A binder for this site has to cover a mixed surface, where hydrophobic side chains on beta strands lie beside loops rich in charged and polar groups. The target is a Cupin 2 conserved barrel domain-containing protein from Corynebacterium, possibly a single domain of it, and the binder is a helical miniprotein of 94 residues.

Target sequence: MRINEHEWELVEGLNLPYQEDENSTHAQSRQARAVPQVTKVAELEGATVVRLSFRAGDTMANHKAPRPILVLGQTGSVTFTIGDADAGEPVDEITLAPGKAVHVDEGKIHALHADAPAVVTLLILG

Starting binder sequence: SKEEEERYRRIIEKLARELIEAIKKGKSLDELEEIASRLLKNASEYIAKLEKPTKEDIEFLKSIKRRIKKEWEKSNYGDEGEAWFLYLDLLINN

Backbone model:
Amino acid sequence: MRINEHEWELVEGLNLPYQEDENSTHAQSRQARAVPQVTKVAELEGATVVRLSFRAGDTMANHKAPRPILVLGQTGSVTFTIGDADAGEPVDEITLAPGKAVHVDEGKIHALHADAPAVVTLLILG
Amino acid sequence: SKEEEERYRRIIEKLARELIEAIKKGKSLDELEEIASRLLKNASEYIAKLEKPTKEDIEFLKSIKRRIKKEWEKSNYGDEGEAWFLYLDLLINN
């Protein structure tokens, strides 16, 4: 049950970078194929707000979501690909950076990759 | 193909067992992330290879998540594993 006395909610923390464990030593030797850090920032009426924080080289491999999504650039740049070349689909490539967003229908294959540290906001719609 | 789907399931199961054992043994967070990253990558690819995920396909990943989370919650680690479980949720639920 949601209680909202003001009928609005402030969402903070959209641009926080990948949070390394303080005792980790692998950051200097990190391999380019690790995955981004996923953080649920808020559950709102109509949307779930998720932060994806990428280290240099982090990749979220081809996948699909059961709901439509809107992905917004927050910091740095992320390469966003849409479509599955293995299935013979056309593949489109978009650079997500601050000021750009992409909407993807449910079930549509997509992937994300960052050459340098980056953050995007993922809104899961509905 | 069914062969590819079964191969992914076997790989994901193997990685889940490795991660659970590493958690039980108190391995470093670096070691856990190495295994977890490979598991998450293969789970993504598994979902992508399914033309239309069935309830059984989704339940497979939900079971993987539950088993790892159960072991994580018994451990003395903090909240570092939460990002991995949320990643799986993106594939399963949204």

All structures and effects described here come from computation, and none is measured in an experiment.

At the start, the binder's second helix runs along the target's loops, while Leu86, Tyr87 and Leu90 of its fourth helix rest on the strands. Every change is made in the binder, and each candidate is built from and compared with the best design so far, initially the starting sequence.

Ala83Ile, in the fourth helix, is expected to reduce affinity. Alanine only grazes target Gln37 and Val38, and with isoleucine the binder cannot be placed reliably. A side chain that branches next to the backbone may fit poorly against this strand.

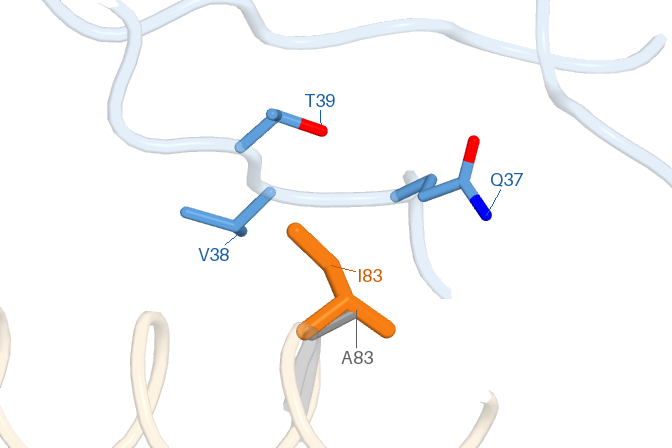
Ala83Ile is overlaid on the earlier pose, with the old side chain gray, the new one orange and target Gln37, Val38 and Thr39 blue. In every panel, a dashed line is a polar contact in that particular model; the text follows the consensus of the predictions, so the two can differ.

Tyr87Phe with Leu90Ile is expected to reduce affinity. Both original residues lie against target Val38 and Met60, with Tyr87 also reaching target Val35 and Leu90 target Leu122. The candidate gives no dependable complex, so the lost hydroxyl and the altered branching both remain possible causes.

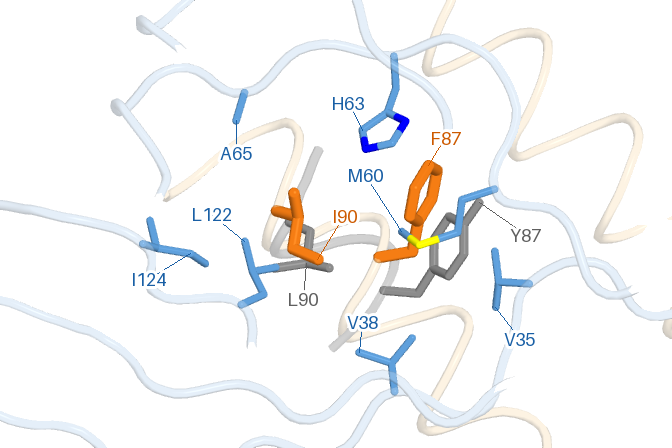
Tyr87Phe and Leu90Ile are shown with target Val35, Val38, Met60 and Leu122.

Pairing Leu29Gln with Leu91Arg is expected to reduce affinity. Leu29 in the second helix contacts target Asp21, and Leu91 in the fourth contacts target His63. Polar replacements may give up useful nonpolar packing, but their positions are too uncertain to tell.

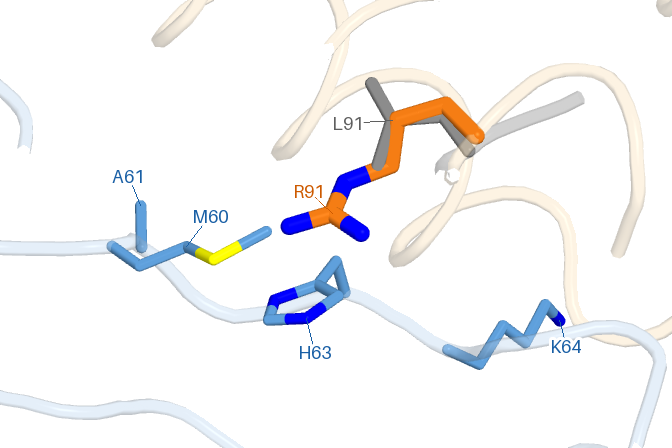
Leu91Arg is superimposed on the earlier pose near target Met60, His63 and Lys64.

Asp30Glu and Ala48Ser, both in the second helix, are together expected to reduce affinity sharply. Asp30 hydrogen-bonds to target Ser24 and Thr25, while Ala48 sits against target Asn62. No trustworthy arrangement emerges to show whether the longer acid or the added hydroxyl interferes.

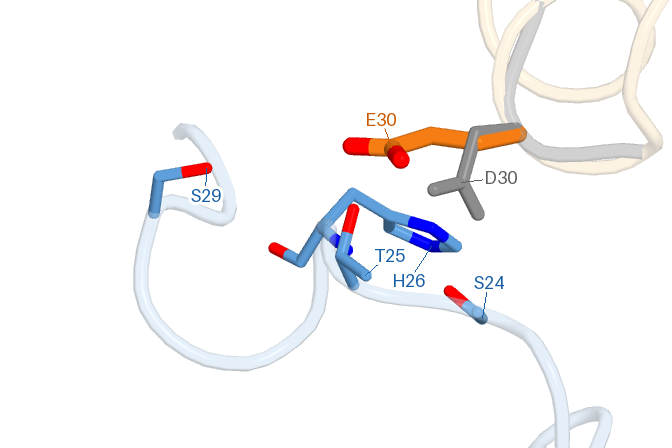
Asp30Glu is laid onto the earlier pose beside target Ser24, Thr25 and His26.

Lys41Ala, in the second helix, is expected to reduce affinity greatly. The lysine only brushes target Val35 and Ala61, and the alanine candidate has no reliable placement. These sparse contacts do not explain so large an effect.

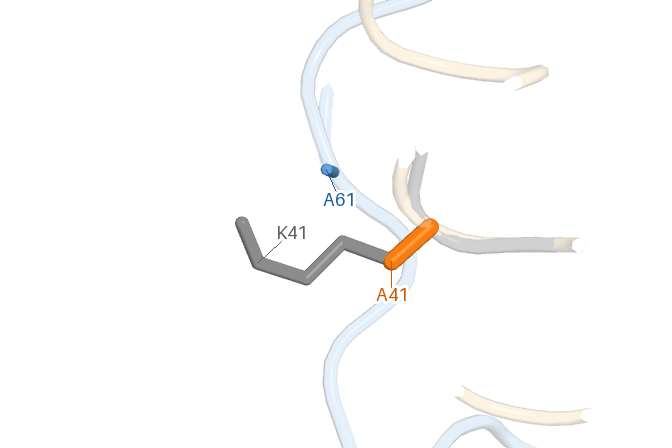
Lys41Ala is overlaid on the earlier pose next to target Ala61.

Leu29His with Ala83Phe is expected to leave affinity about the same. His29 keeps the contact with target Asp21 and adds target Asn23, while Phe83 lies against target Gln37 and Val38. Since a ring is accommodated at position 83, size alone is unlikely to explain the isoleucine result.

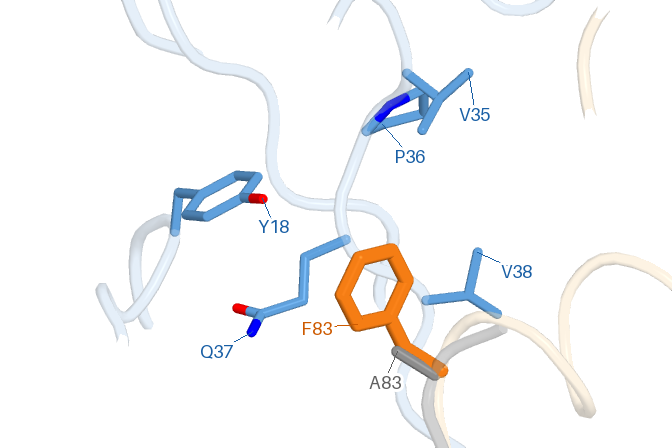
Ala83Phe is shown with target Tyr18, Gln37 and Val38.

Little change in affinity is expected from Asp30Leu with Glu45Lys. Leucine trades the hydrogen bonds to target Ser24 and Thr25 for simple contact with that serine, and position 45 stays at the fringe of target Ala61 and Asn62. The Asp30 hydrogen bonds therefore seem dispensable, at least in this pairing.

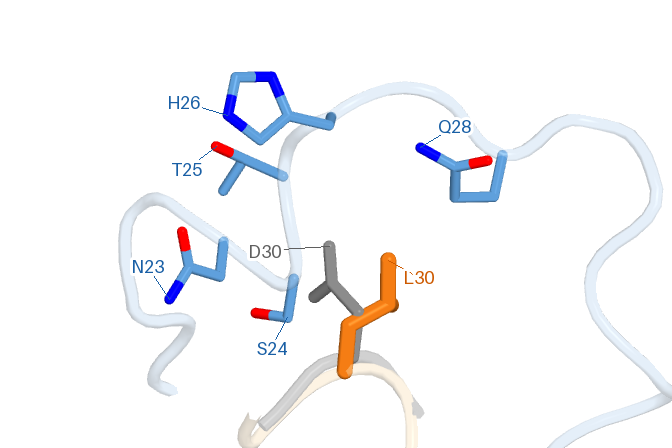
Asp30Leu appears beside target Asn23, Ser24 and Thr25.

The candidate carrying Asp30His and Leu50Met is expected to reduce affinity substantially. Leu50, in the loop after the second helix, hydrogen-bonds through its backbone to target Lys64, as methionine could in principle also do. That casts some suspicion on histidine beside target Ser24 and Thr25, although there is no credible model of the complex to check.

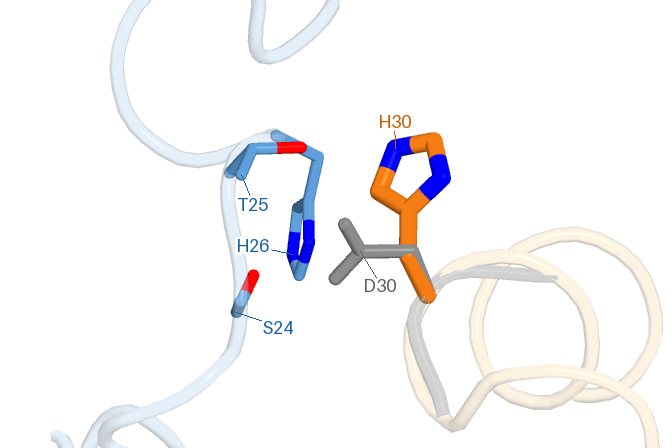
Asp30His is superimposed on the earlier pose near target Ser24, Thr25 and His26.

Glu51Gln, in the same binder loop, is expected to reduce affinity. Glu51 also bonds to target Lys64 through its backbone. Removing a negative charge near the lysine might weaken their attraction, but the candidate's placement is uncertain and the backbone contact alone offers no explanation.

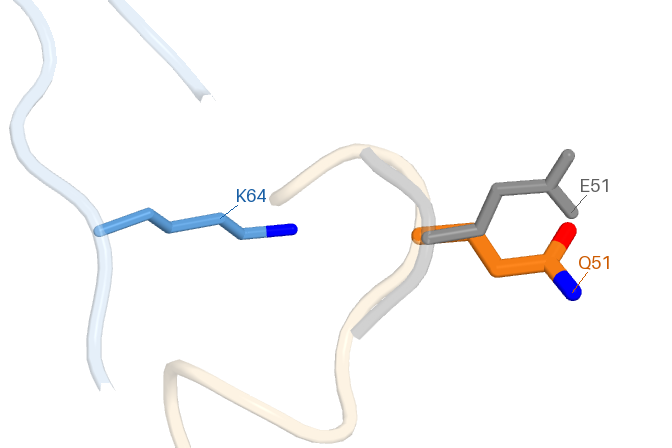
Glu51Gln is shown with target Lys64.

Ile47Asn with Asn94Trp is expected to enhance affinity. Where Ile47 in the second helix simply leans on target Lys64, asparagine hydrogen-bonds to that residue's backbone and contacts target His63. At the binder's C terminus, Trp94 keeps target Pro66 but gives up target Arg67 and Ile124. Hydrogen bonds from Glu33 to target Tyr18 and from Glu51 to target Lys64 also disappear. An amide suits an exposed loop backbone, though either change could supply the gain. Both are carried forward in the best design so far.

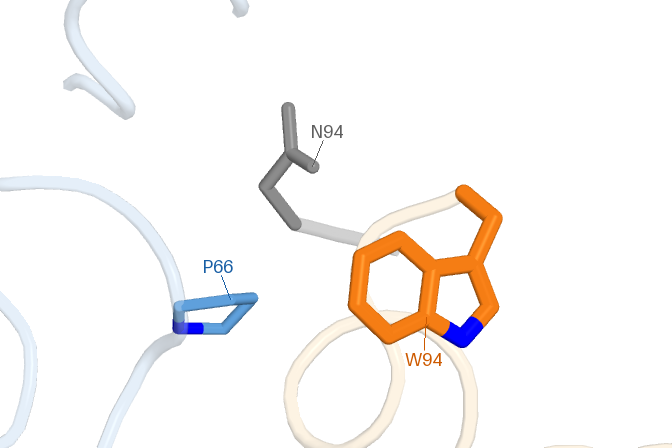
Asn94Trp is shown at target Pro66, with the old binder laid onto the new pose.

Adding Glu45Tyr and Asn93Ile is expected to enhance affinity. Glu45 scarcely reaches target Asn62, whereas tyrosine covers both it and target Ala61. Near the binder's end, Ile93 turns a marginal contact with target Pro66 into packing against that proline and target Ile124. Binder Asp30 and Glu33 also gain salt bridges to target Arg30. More buried nonpolar surface plausibly helps, and the two changes join the best design so far together.

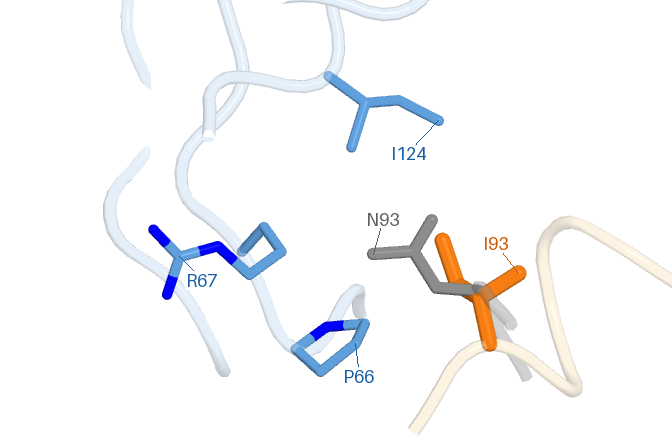
Asn93Ile appears with target Pro66, Arg67 and Ile124.

Ala83Arg is expected to reduce affinity. Arginine retains alanine's contact with target Gln37 but brings a positive charge close to target Arg33. The salt bridges to target Arg30 vanish, as does the contact of binder Glu80 with target Asp21, suggesting that repulsion shifts this end of the interface.

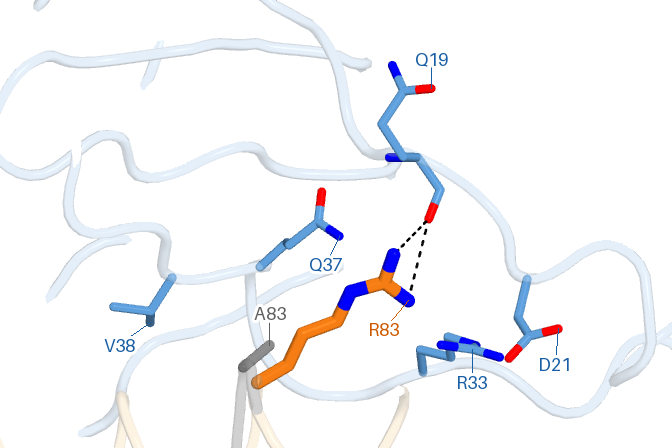
Ala83Arg is shown among target Asp21, Arg33 and Gln37.

Ser37Val, midway along the second helix, is expected to reduce affinity. Serine skims the target loop from Arg33 to Val35, and valine presses against both of those residues. However, binder Leu40 loses target Val35 and binder Ile93 loses target Ile124, so the added bulk may disturb packing elsewhere.

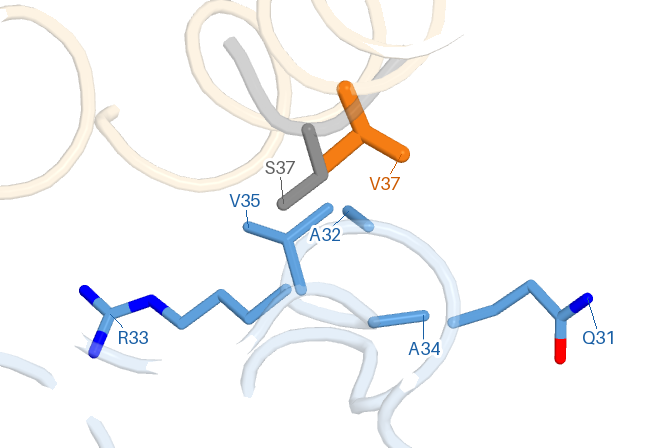
Ser37Val lies beside target Arg33, Ala34 and Val35.

Together, Leu40Lys and Leu90Phe are expected to reduce affinity severely. Leu40 normally meets target Val35, and Leu90 meets target Val38, Met60 and Leu122. A charge at one hydrophobic contact or a rigid ring at the other could be responsible, but the bound geometry is unresolved.

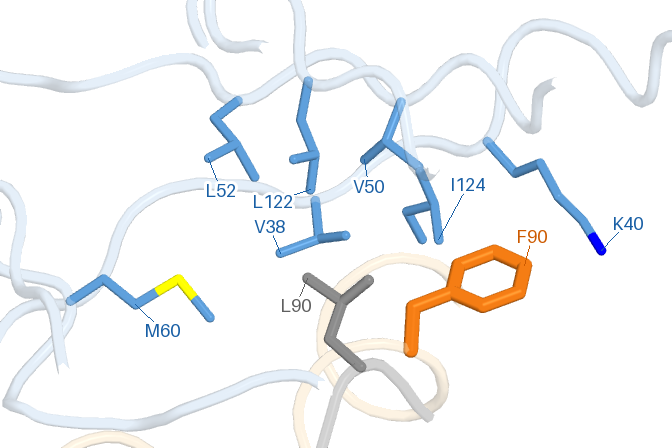
Leu90Phe is overlaid on the earlier pose among target Val38, Met60 and Leu122.

Asn47Trp is expected to reduce affinity greatly. Tryptophan hardly reaches target Lys64 and loses both the hydrogen bond to its backbone and the contact with target His63. Binder Ala48 parts from target Asn62 and Ile109, and Glu33 loses its salt bridge to target Arg30. The indole seems too large for the close approach that asparagine allows.

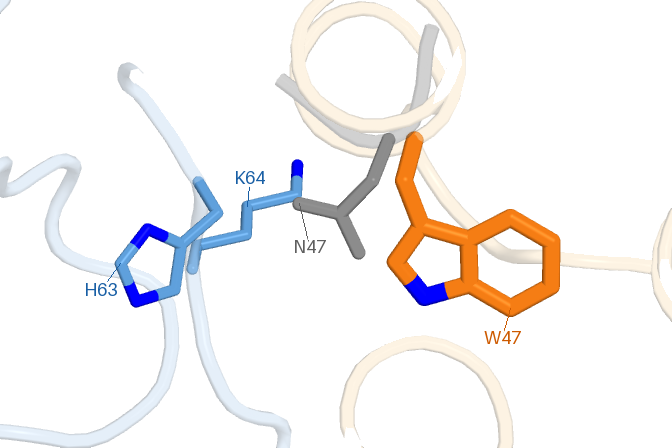
Asn47Trp is shown with target His63 and Lys64.

Combining Glu34Leu with Leu90Phe is expected to reduce affinity sharply. Leucine at position 34 removes a salt bridge to target Arg33 and only grazes target Gln31. Phe90 keeps target Met60 and Leu122 but exchanges target Val38 for His63 and Ile124. Both candidates containing Phe90 fare badly, yet neither isolates it, and the lost salt bridge could matter as much.

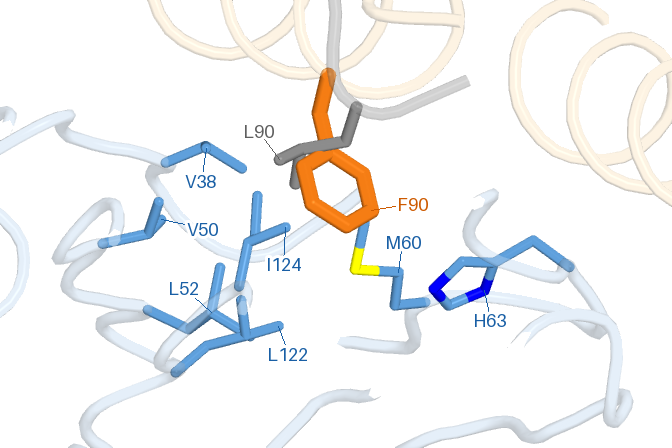
Leu90Phe appears with target Val38, Met60, His63, Leu122 and Ile124.

Ala83Ser is expected to enhance affinity. Serine preserves the contact with target Gln37 and adds a hydrogen bond to the backbone of target Val38. Binder Leu86 gains target Lys40, while Leu90 loses target Val38 and Ile93 loses target Ile124. This single change probably works by offering the strand backbone a polar partner with little extra bulk, and it is kept in the best design so far.

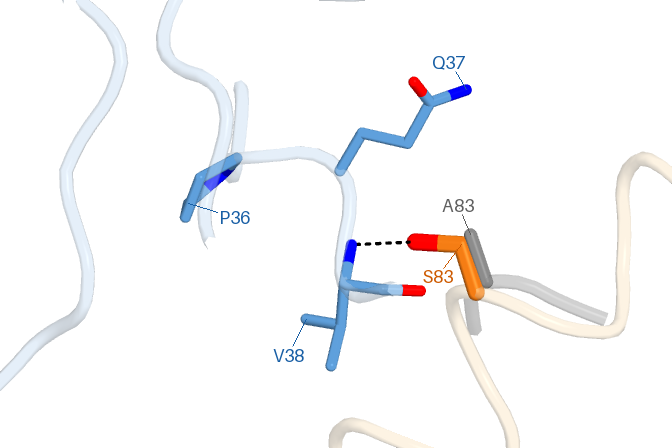
Ala83Ser is shown beside target Pro36, Gln37 and Val38.

Asn47Asp is expected to reduce affinity substantially. Aspartate still bonds to the backbone of target Lys64 but no longer contacts target His63. Binder Tyr45 loses target Asn62, Ala48 loses target Ile109, and the Glu34 salt bridge to target Arg33 breaks. The two side chains are similar in shape, so the cost may come from burying a charge or losing the amide's hydrogen-bond donor.

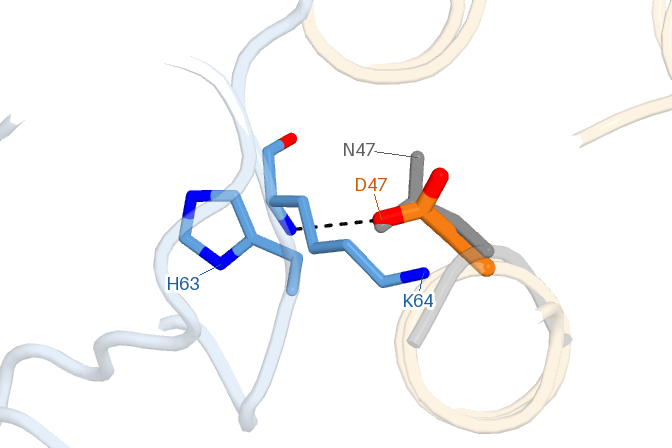
Asn47Asp appears next to target His63 and Lys64.

Ser37Ala with Leu50Met is expected to leave affinity essentially unchanged. Alanine replaces a hydrogen bond to the backbone of target Arg33 with packing against target Ala34, and Met50 keeps the backbone bond to target Lys64. Salt bridges to target Arg30 and Arg33 and the Leu90 contact with target Met60 are lost without an evident net cost. Neither change is kept.

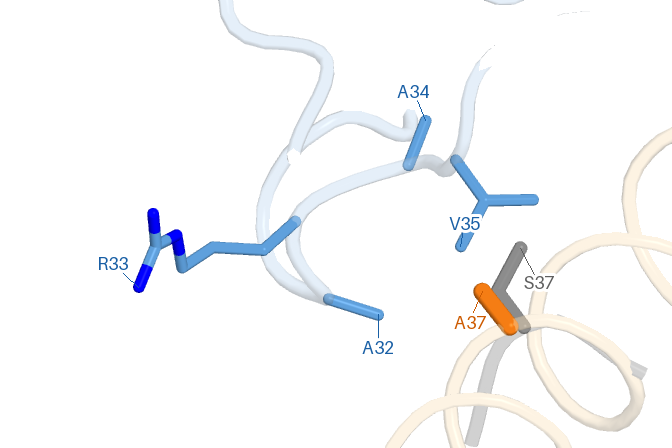
Ser37Ala is shown with target Arg33, Ala34 and Val35.

The best design overall carries Glu45Tyr, Ile47Asn, Ala83Ser, Asn93Ile and Asn94Trp. Its interface is modelled with confidence, and its predicted binding ranks far above that of the start.

Final binder sequence: SKEEEERYRRIIEKLARELIEAIKKGKSLDELEEIASRLLKNASYYNAKLEKPTKEDIEFLKSIKRRIKKEWEKSNYGDEGESWFLYLDLLIIW

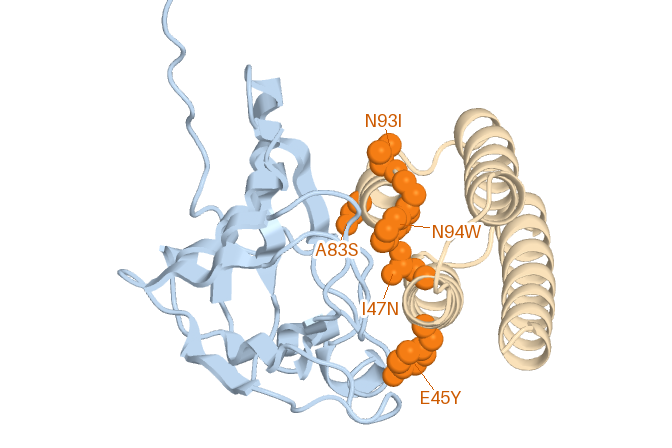
The whole final complex has the target in pale blue, the binder in pale orange and the side chains that differ from the start as orange spheres.

For this target, the predictions favor small, neutral, polar side chains where the binder approaches the target's backbone: Asn47 at target Lys64 and Ser83 at target Val38. They disfavor tryptophan or aspartate at position 47 and isoleucine or arginine at 83.

The preferred design surrounds these bonds with hydrophobic and aromatic packing. Binder Leu40, Leu86, Tyr87 and Leu90 cover target Val35, Val38, Met60 and Leu122. Binder Tyr45 lies on target Ala61 and Asn62, and Ile93 and Trp94 meet target Pro66, although these three are supported only by paired changes. Paired changes likewise suggest keeping leucine at 40, 90 and 91 and tyrosine at 87.

Along the second helix, the favored design sets acidic Glu33 and Glu34 against target Arg30, Arg33 and Arg55, though individual salt bridges can be lost without a clear predicted penalty. The predictions also favor a small residue over valine at binder position 37, and keeping binder Lys41 and Glu51, whose modest contacts understate their computed importance.